Reading the interface between a minibinder and UreE

The target is the urease accessory protein UreE from Alphaproteobacteria: MFLVKSVITSPTSNAKLKCSLNYSDRFLRRKRLLTDCGIDFLIDLEKATNLNHGDQLELDDENLVEIIAKPELLAAITGSNMLEYAWHIGNRHTPAQVEQTRILIQHDHVIEHMIEHLGGIITHVTEPFTPLGGAYGHGRTHSHEHVKSTHAHAH

The starting design, a helical minibinder of 93 residues, is the first lead: GKRAVRQFKKKYKKAMKLVRKIARLFKKGASIKRLKRLLRKLRKKLASMIKHIMDNEGVLSPAQSAELDALYAEVKDNYKELLRLVKIRAAAQ

A model of the two together, with the target as the first chain:
């Protein structure tokens, strides 16, 4: 059983192994994981960390495992007032993928209803989710605020 | 869990024996190559220890789990310090 030696966020080498995980499963501290081809390994980080699509894990056997964002159900937001939609999404601390012509969020009836009330158009899609990082750190802003409860896991 | 705790403590004792061996050899000026080989062995013992905790999660009480996590953390902290010292010496060559 191999243990993750390091996390590489700006990789310069191609990884021969892949591990496909949806957004929620990419927030980890200590877990047994399986590569897409069936190799077991362990991750044990100092603190819960968001792993991004394209990050690499260096295993103790020197193999590299690339993290792949697994397609998942998302709400695609379009409409005439995209800056307003983005502001409200951010105000609720909702992870969002911001593209030139649309915003993607995880499927959430409450947020989708709010956006529709503001005149936004919602389309459901199954795609990889790579939300935009925070001002000083990746994903930690949302996890830190929501982890005030000691029962929140991986937030 | 009483058996799972006993098995883990056996792993812990072996890991700490290796920690003390590496520390002693470091103080005696053992080669960087030898120290790195022993550090790889210690890291394999850390992997075995954390795998044991995860495999026995269902039979460990909260108090037992906390005790085993503390012992694991002790070995892990020693590993990190020894690795740091070896890297500093290697860079000074």

The site spans strands and loops of UreE. It includes a basic stretch from Arg29 to Arg32, the acidic Asp44, Glu46, Asp60 and Glu62, and the nonpolar Met1, Leu3 and Leu42. The binder faces it with helices 2 and 3. All structures and binding effects here are model predictions, and experiments might show otherwise.

Q: On binder helix 3, Tyr72 packs against and hydrogen-bonds to target Asp44, while Lys76 forms salt bridges with target Asp44 and Glu46. What does Y72F/K76E do?

A: The predicted effect is strongly negative, and the mutant cannot be placed reliably on UreE. Removing a hydroxyl and setting an acid beside other acids could both hurt, but their shares cannot be separated.

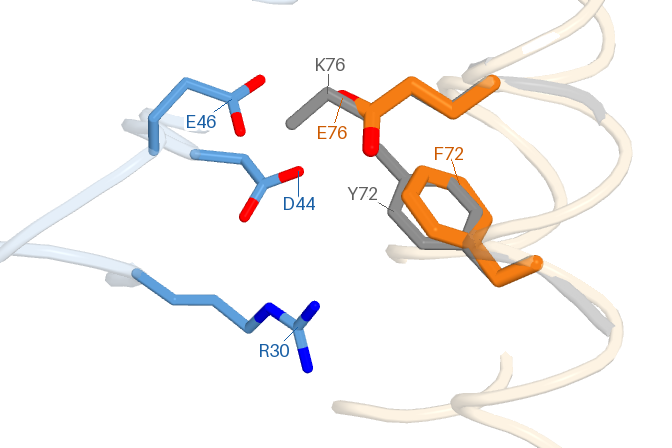
Y72F/K76E overlaid on the earlier pose near target Arg30, Asp44 and Glu46, with old side chains gray, new ones orange and target residues blue. Only one of the repeated predictions is pictured each time, with dashes for its possible hydrogen bonds; the description keeps to bonds found in a majority of the models.

Q: Binder Ile50 on helix 2 rests against target Arg30, and binder Asp69 on helix 3 pairs with that arginine's charge. How does I50A/D69M fare?

A: This mutant also has a large negative predicted effect and no dependable binding position. Trimming the packing and removing the salt bridge together may leave too little hold on target Arg30.

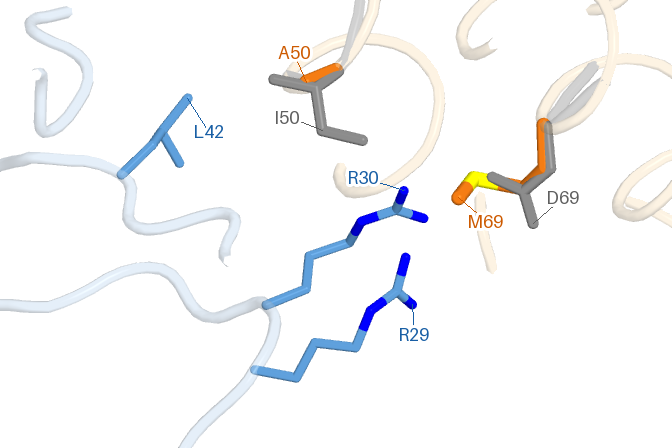
I50A/D69M overlaid on the earlier pose near target Arg29, Arg30 and Leu42.

Q: Binder Lys80 on helix 3 makes a salt bridge with target Glu46. What follows from K80F?

A: The predicted effect is strongly positive, and this mutant becomes the current lead. Phe80 lies against target Lys5 and Asp60, and the binder shifts. Its Leu46 reaches target Leu3, its Ile50 meets target Leu42, and its Asp69 pairs with target Arg29. Binder Met54 leaves target Lys31 and Arg32, and binder Lys51 moves away from the latter's like charge. The ring probably favors a better seating overall.

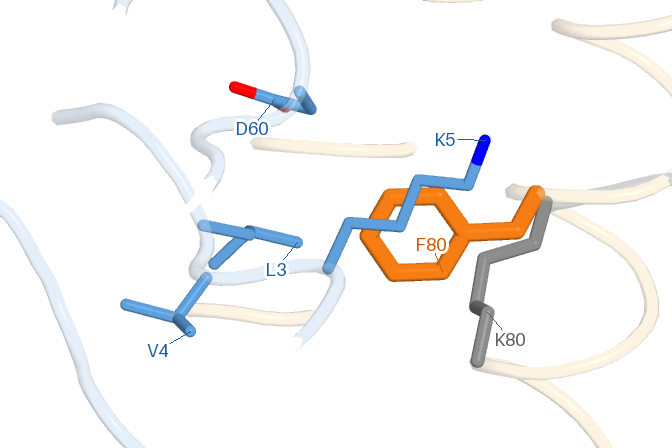
K80F near target Leu3, Val4, Lys5 and Asp60, with the old binder overlaid on the new pose.

Q: Binder Met54 on helix 2 leans on target Arg30. What happens with M54Y?

A: A strongly negative effect is predicted. Tyr54 still touches target Arg30 and adds hydrogen bonds to the target backbone at Arg30 and Lys31, so the contacts alone do not explain it. The rigid ring may be too bulky here.

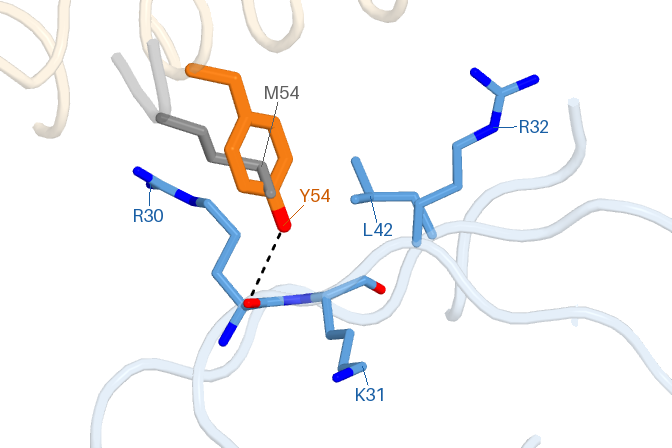
M54Y near target Arg30, Lys31, Arg32 and Leu42.

Q: Binder Leu46 on helix 2 touches target Leu3. How does L46F compare?

A: Its predicted effect is negative. Phe46 touches the same leucine, and binder Tyr72 gains a hydrogen bond to target Asp44. The larger side chain finds no new partner and perhaps fits less comfortably.

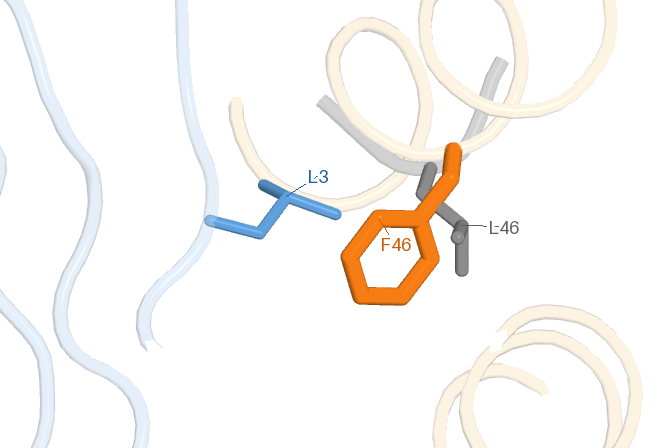
L46F beside target Leu3.

Q: Glu57, in a binder loop, has no lasting contact with UreE. What does E57A do?

A: The predicted effect is neutral, so the current lead stays. Ala57 finds no steady partner either, consistent with a position outside the interface.

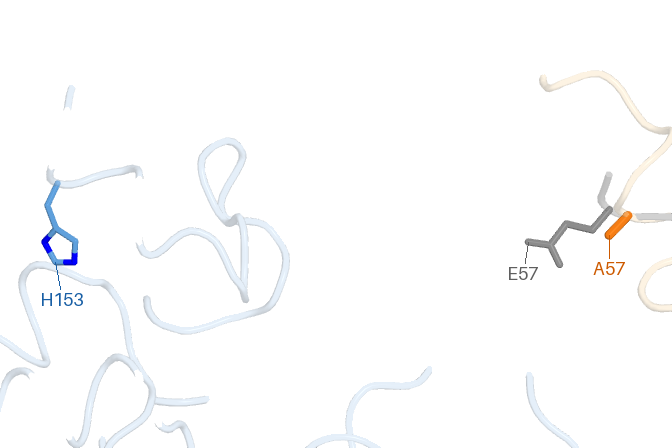
E57A with target His153.

Q: Binder Ile50 now sits against target Arg30 and Leu42. What comes of I50W?

A: Essentially no change is predicted, and Ile50 stays. Trp50 spreads across target Arg30, Lys31, Arg32, Leu42 and Asp44, hydrogen-bonding to the last. However, binder Lys76 loses its salt bridge to that aspartate, so gains and losses may cancel.

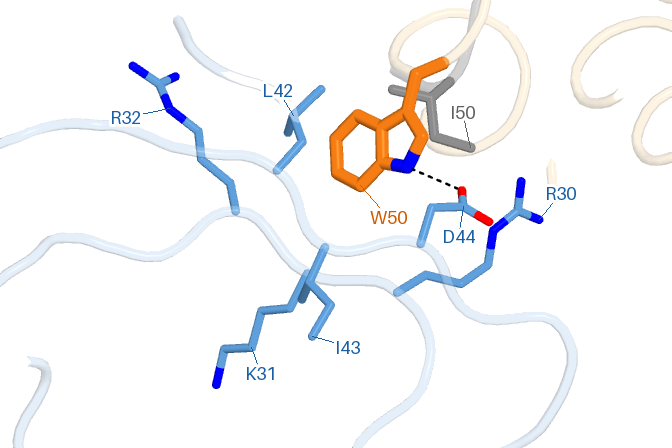
I50W near target Arg30, Lys31, Arg32, Leu42 and Asp44.

Q: Binder Leu46 contacts target Leu3, and binder Phe80 contacts target Lys5 and Asp60. What about L46F/F80N?

A: Here the predicted effect is strongly negative. Phe46 keeps its partner, but Asn80 has no stable one. The binder shifts, gaining some contacts through its Arg43 and Ala47 while losing others, including those from its Ile50 to target Leu42 and its Asp69 to target Arg29. Since L46F alone costs less, losing the Phe80 ring probably adds to the damage.

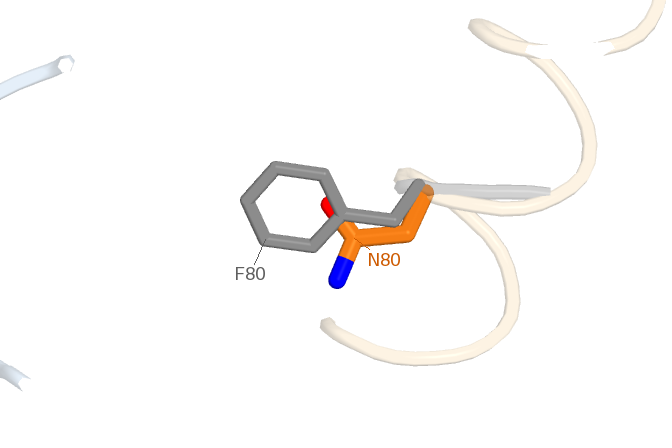
F80N, with the old binder overlaid on the new pose and no target residue near enough to draw.

Q: Binder Lys51 on helix 2 has no steady partner in the current lead. How does K51F turn out?

A: The predicted effect is positive, and the change joins K80F in the current lead. Phe51 nestles against target Met1, Arg32 and Leu42. A ring likely suits these nonpolar side chains and the arginine's flat face, whereas lysine brings a like charge.

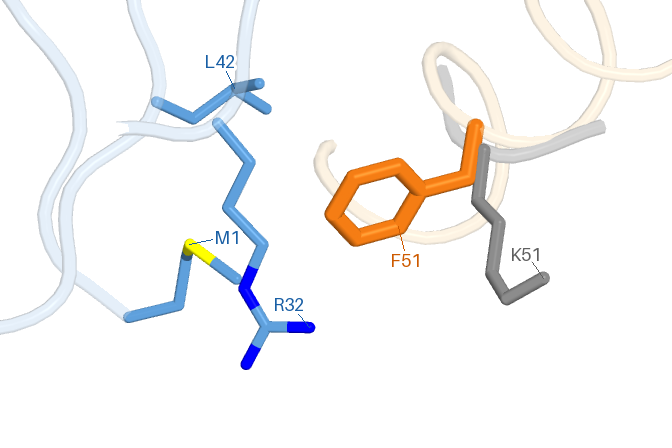
K51F near target Met1, Arg32 and Leu42.

Q: With binder Phe51 on that patch and binder Leu46 on target Leu3, what does L46F/F51L do?

A: The prediction is a negative effect. Phe46 keeps its contact, but Leu51 only grazes target Met1 and Leu42, and binder Arg43 loses its hydrogen bond to the backbone of target Met1. Poorer coverage may contribute, although L46F is already unfavorable alone.

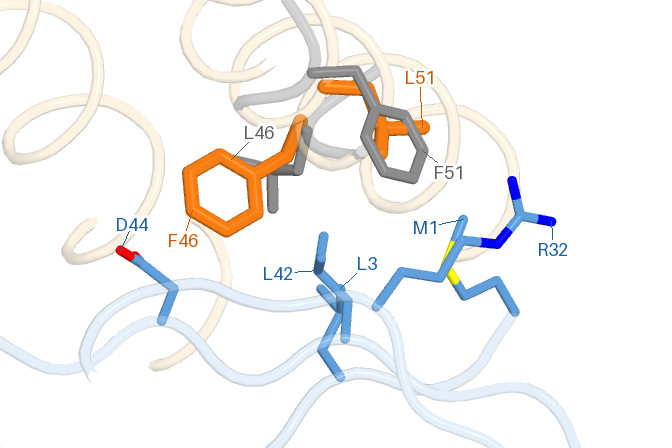
L46F/F51L near target Met1, Leu3, Arg32, Leu42 and Asp44.

Q: Binder Arg43 on helix 2 lies along target Met1, Phe2 and Leu3, hydrogen-bonds to that methionine's backbone and pairs with target Asp60. What is the effect of R43K?

A: It is predicted to be neutral, and Arg43 stays. Lys43 packs only against target Leu3 but preserves the hydrogen bond and salt bridge, suggesting that either long, basic side chain serves.

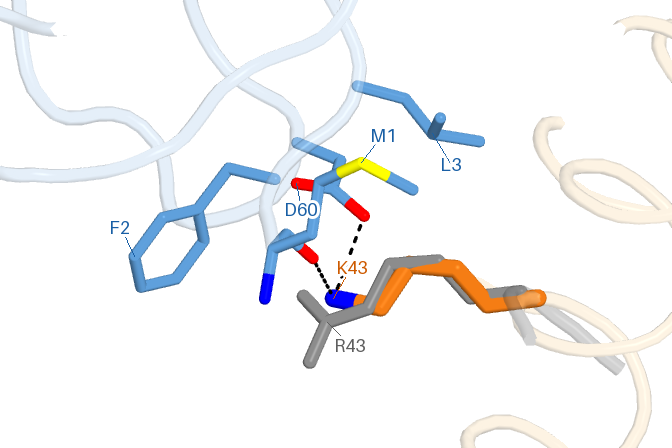
R43K near target Met1, Phe2, Leu3 and Asp60.

Q: Binder Ile50 touches target Arg30, Leu42 and Asp44. On helix 3, binder Lys87 hydrogen-bonds to the backbone of target Asp60 and both packs and pairs with target Glu62. How does I50T/K87R fare?

A: A positive predicted effect carries both changes into the current lead. Thr50 keeps the packing and adds a hydrogen bond to target Asp44, which loses its salt bridge to binder Lys76. Arg87 retains the lysine's contacts except the salt bridge, and binder Ile53 reaches target Arg30. A hydroxyl plausibly suits this partly polar spot, but neither change is tested alone.

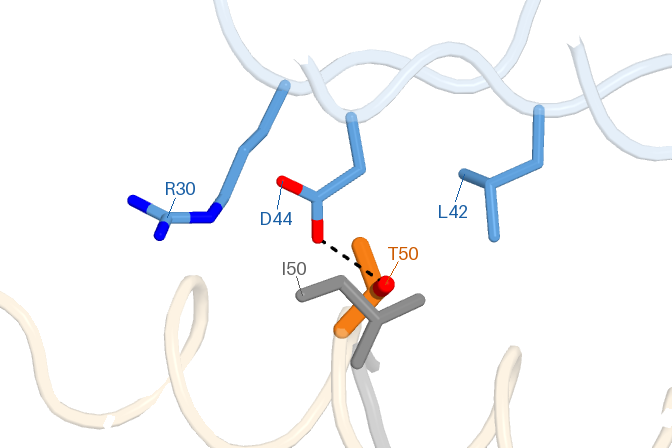
I50T near target Arg30, Leu42 and Asp44.

Q: Binder Met16 on helix 1 has no regular target contact, while binder Lys76 now hydrogen-bonds to the backbone of target Asp44. What does M16Q/K76R bring?

A: The predicted effect is neutral, and neither change is kept. Gln16 remains without a partner, and Arg76 bonds to the backbone of target Lys5 instead, apparently an even trade.

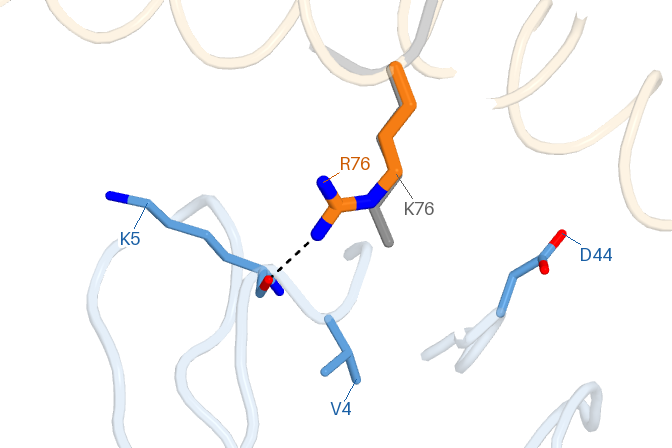
K76R near target Val4, Lys5 and Asp44.

Q: Binder Tyr72 rests on target Asp44, and binder Arg87 engages target Glu62 and the backbone of target Asp60. What happens with Y72L/R87N?

A: Predicted binding is about level, so the current lead stands. Leu72 merely brushes target Arg30 and Asp44, and Asn87 hardly reaches target Glu62. Target Asp44 loses its hydrogen bond from binder Thr50 but regains its salt bridge with binder Lys76, which may compensate.

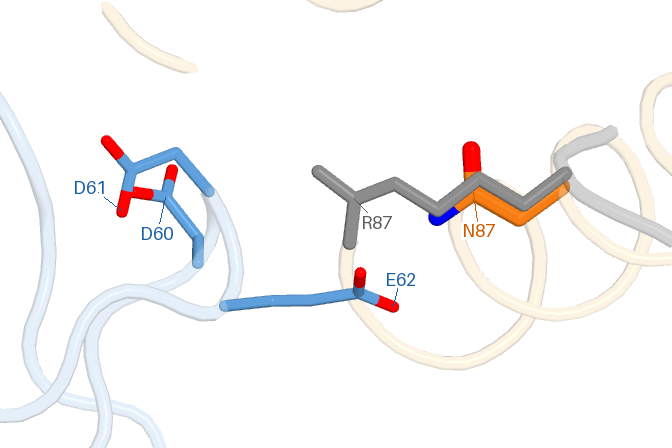
R87N near target Asp60, Asp61 and Glu62.

Q: Binder Met54 still lies against target Arg30. How does M54I compare?

A: This change has a neutral predicted effect and is not kept. Ile54 makes the same contact, suggesting that a nonpolar side chain of similar size can stand in.

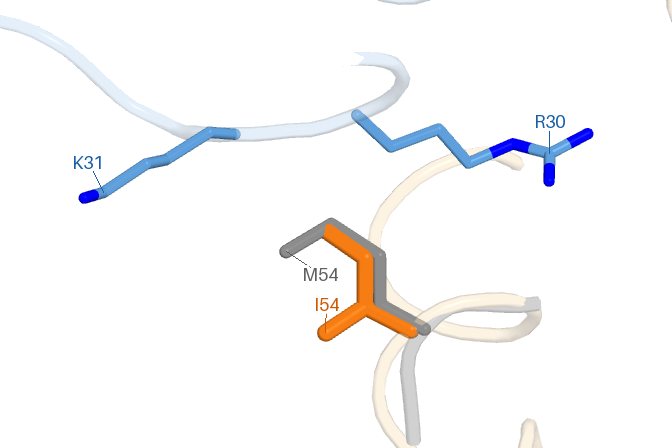
M54I near target Arg30 and Lys31.

Q: Binder Leu83 on helix 3 packs against target Asp60. What does L83K do?

A: No clear effect is predicted, and Leu83 stays. Lys83 keeps the packing and takes over the hydrogen bond to that aspartate's backbone from binder Arg87, which pairs with target Glu62 instead. The contacts seem to be redistributed with little net gain.

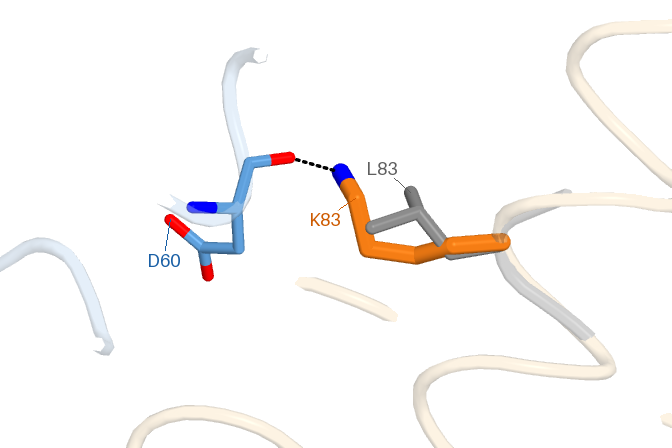
L83K beside target Asp60.

Q: In the current lead, the binder's loop residue Glu57 just skims target Arg30. What does E57A do in this setting?

A: The predicted effect is again neutral, and Glu57 remains. Ala57 has no lasting contact, so that glancing touch probably contributes little.

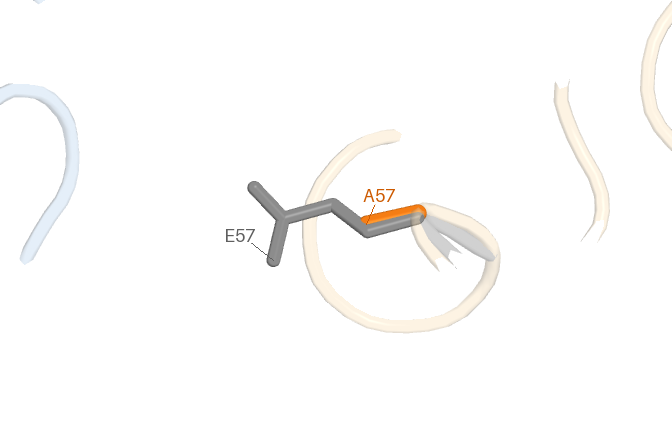
E57A, with the old binder overlaid on the new pose and no target residue near enough to draw.

Q: What follows when M54S puts serine where binder Met54 meets target Arg30?

A: The predicted effect is large and negative. Ser54 makes no steady contact. Binder Leu46 leaves target Leu3, and binder Thr50 loses its packing on target Arg30 and its hydrogen bond to target Asp44, although other hydrogen bonds form. Taken with tyrosine and isoleucine, this suggests that position 54 needs moderate nonpolar bulk.

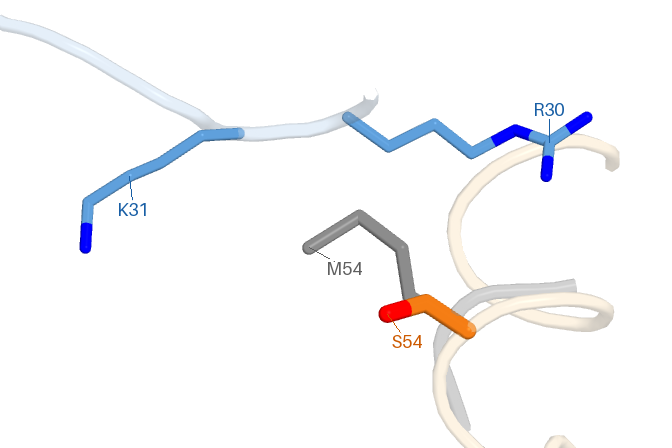
M54S near target Arg30 and Lys31.

The best design overall carries I50T/K51F/K80F/K87R, with a confidently modelled interface and a strongly positive predicted effect relative to the start: GKRAVRQFKKKYKKAMKLVRKIARLFKKGASIKRLKRLLRKLRKKLASMTFHIMDNEGVLSPAQSAELDALYAEVKDNYFELLRLVRIRAAAQ

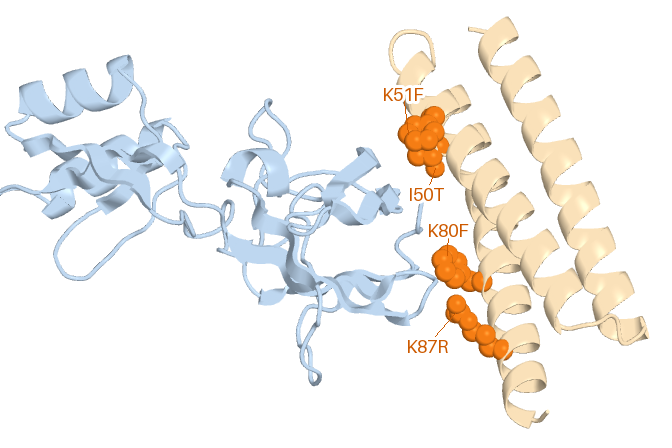
The final complex, with the target pale blue, the binder pale orange and side chains that differ from the start as orange spheres.

For this target, the predictions favor phenylalanine at two binder positions: 80, against target Lys5 and Asp60, and 51, against target Met1, Arg32 and Leu42. They also favor a medium-sized nonpolar side chain at binder position 54, over target Arg30, and leucine at binder position 46, on target Leu3. Binder position 50 accepts isoleucine, tryptophan or threonine, all of which cover target Arg30 and Leu42.

Around this packing, the favored design matches charges, with arginine or lysine at binder position 43 facing target Asp60, and binder Asp69 facing target Arg29 and Arg30. Binder position 76 stays basic, while binder positions 57, 72, 83 and 87 tolerate some variation.

In the binder, the predictions argue against tyrosine or serine at 54, phenylalanine at 46, giving up the ring at 80, and the pairs Y72F/K76E and I50A/D69M. Added contacts alone do not ensure better predicted binding, so judge each change by what it displaces as well as by what it touches.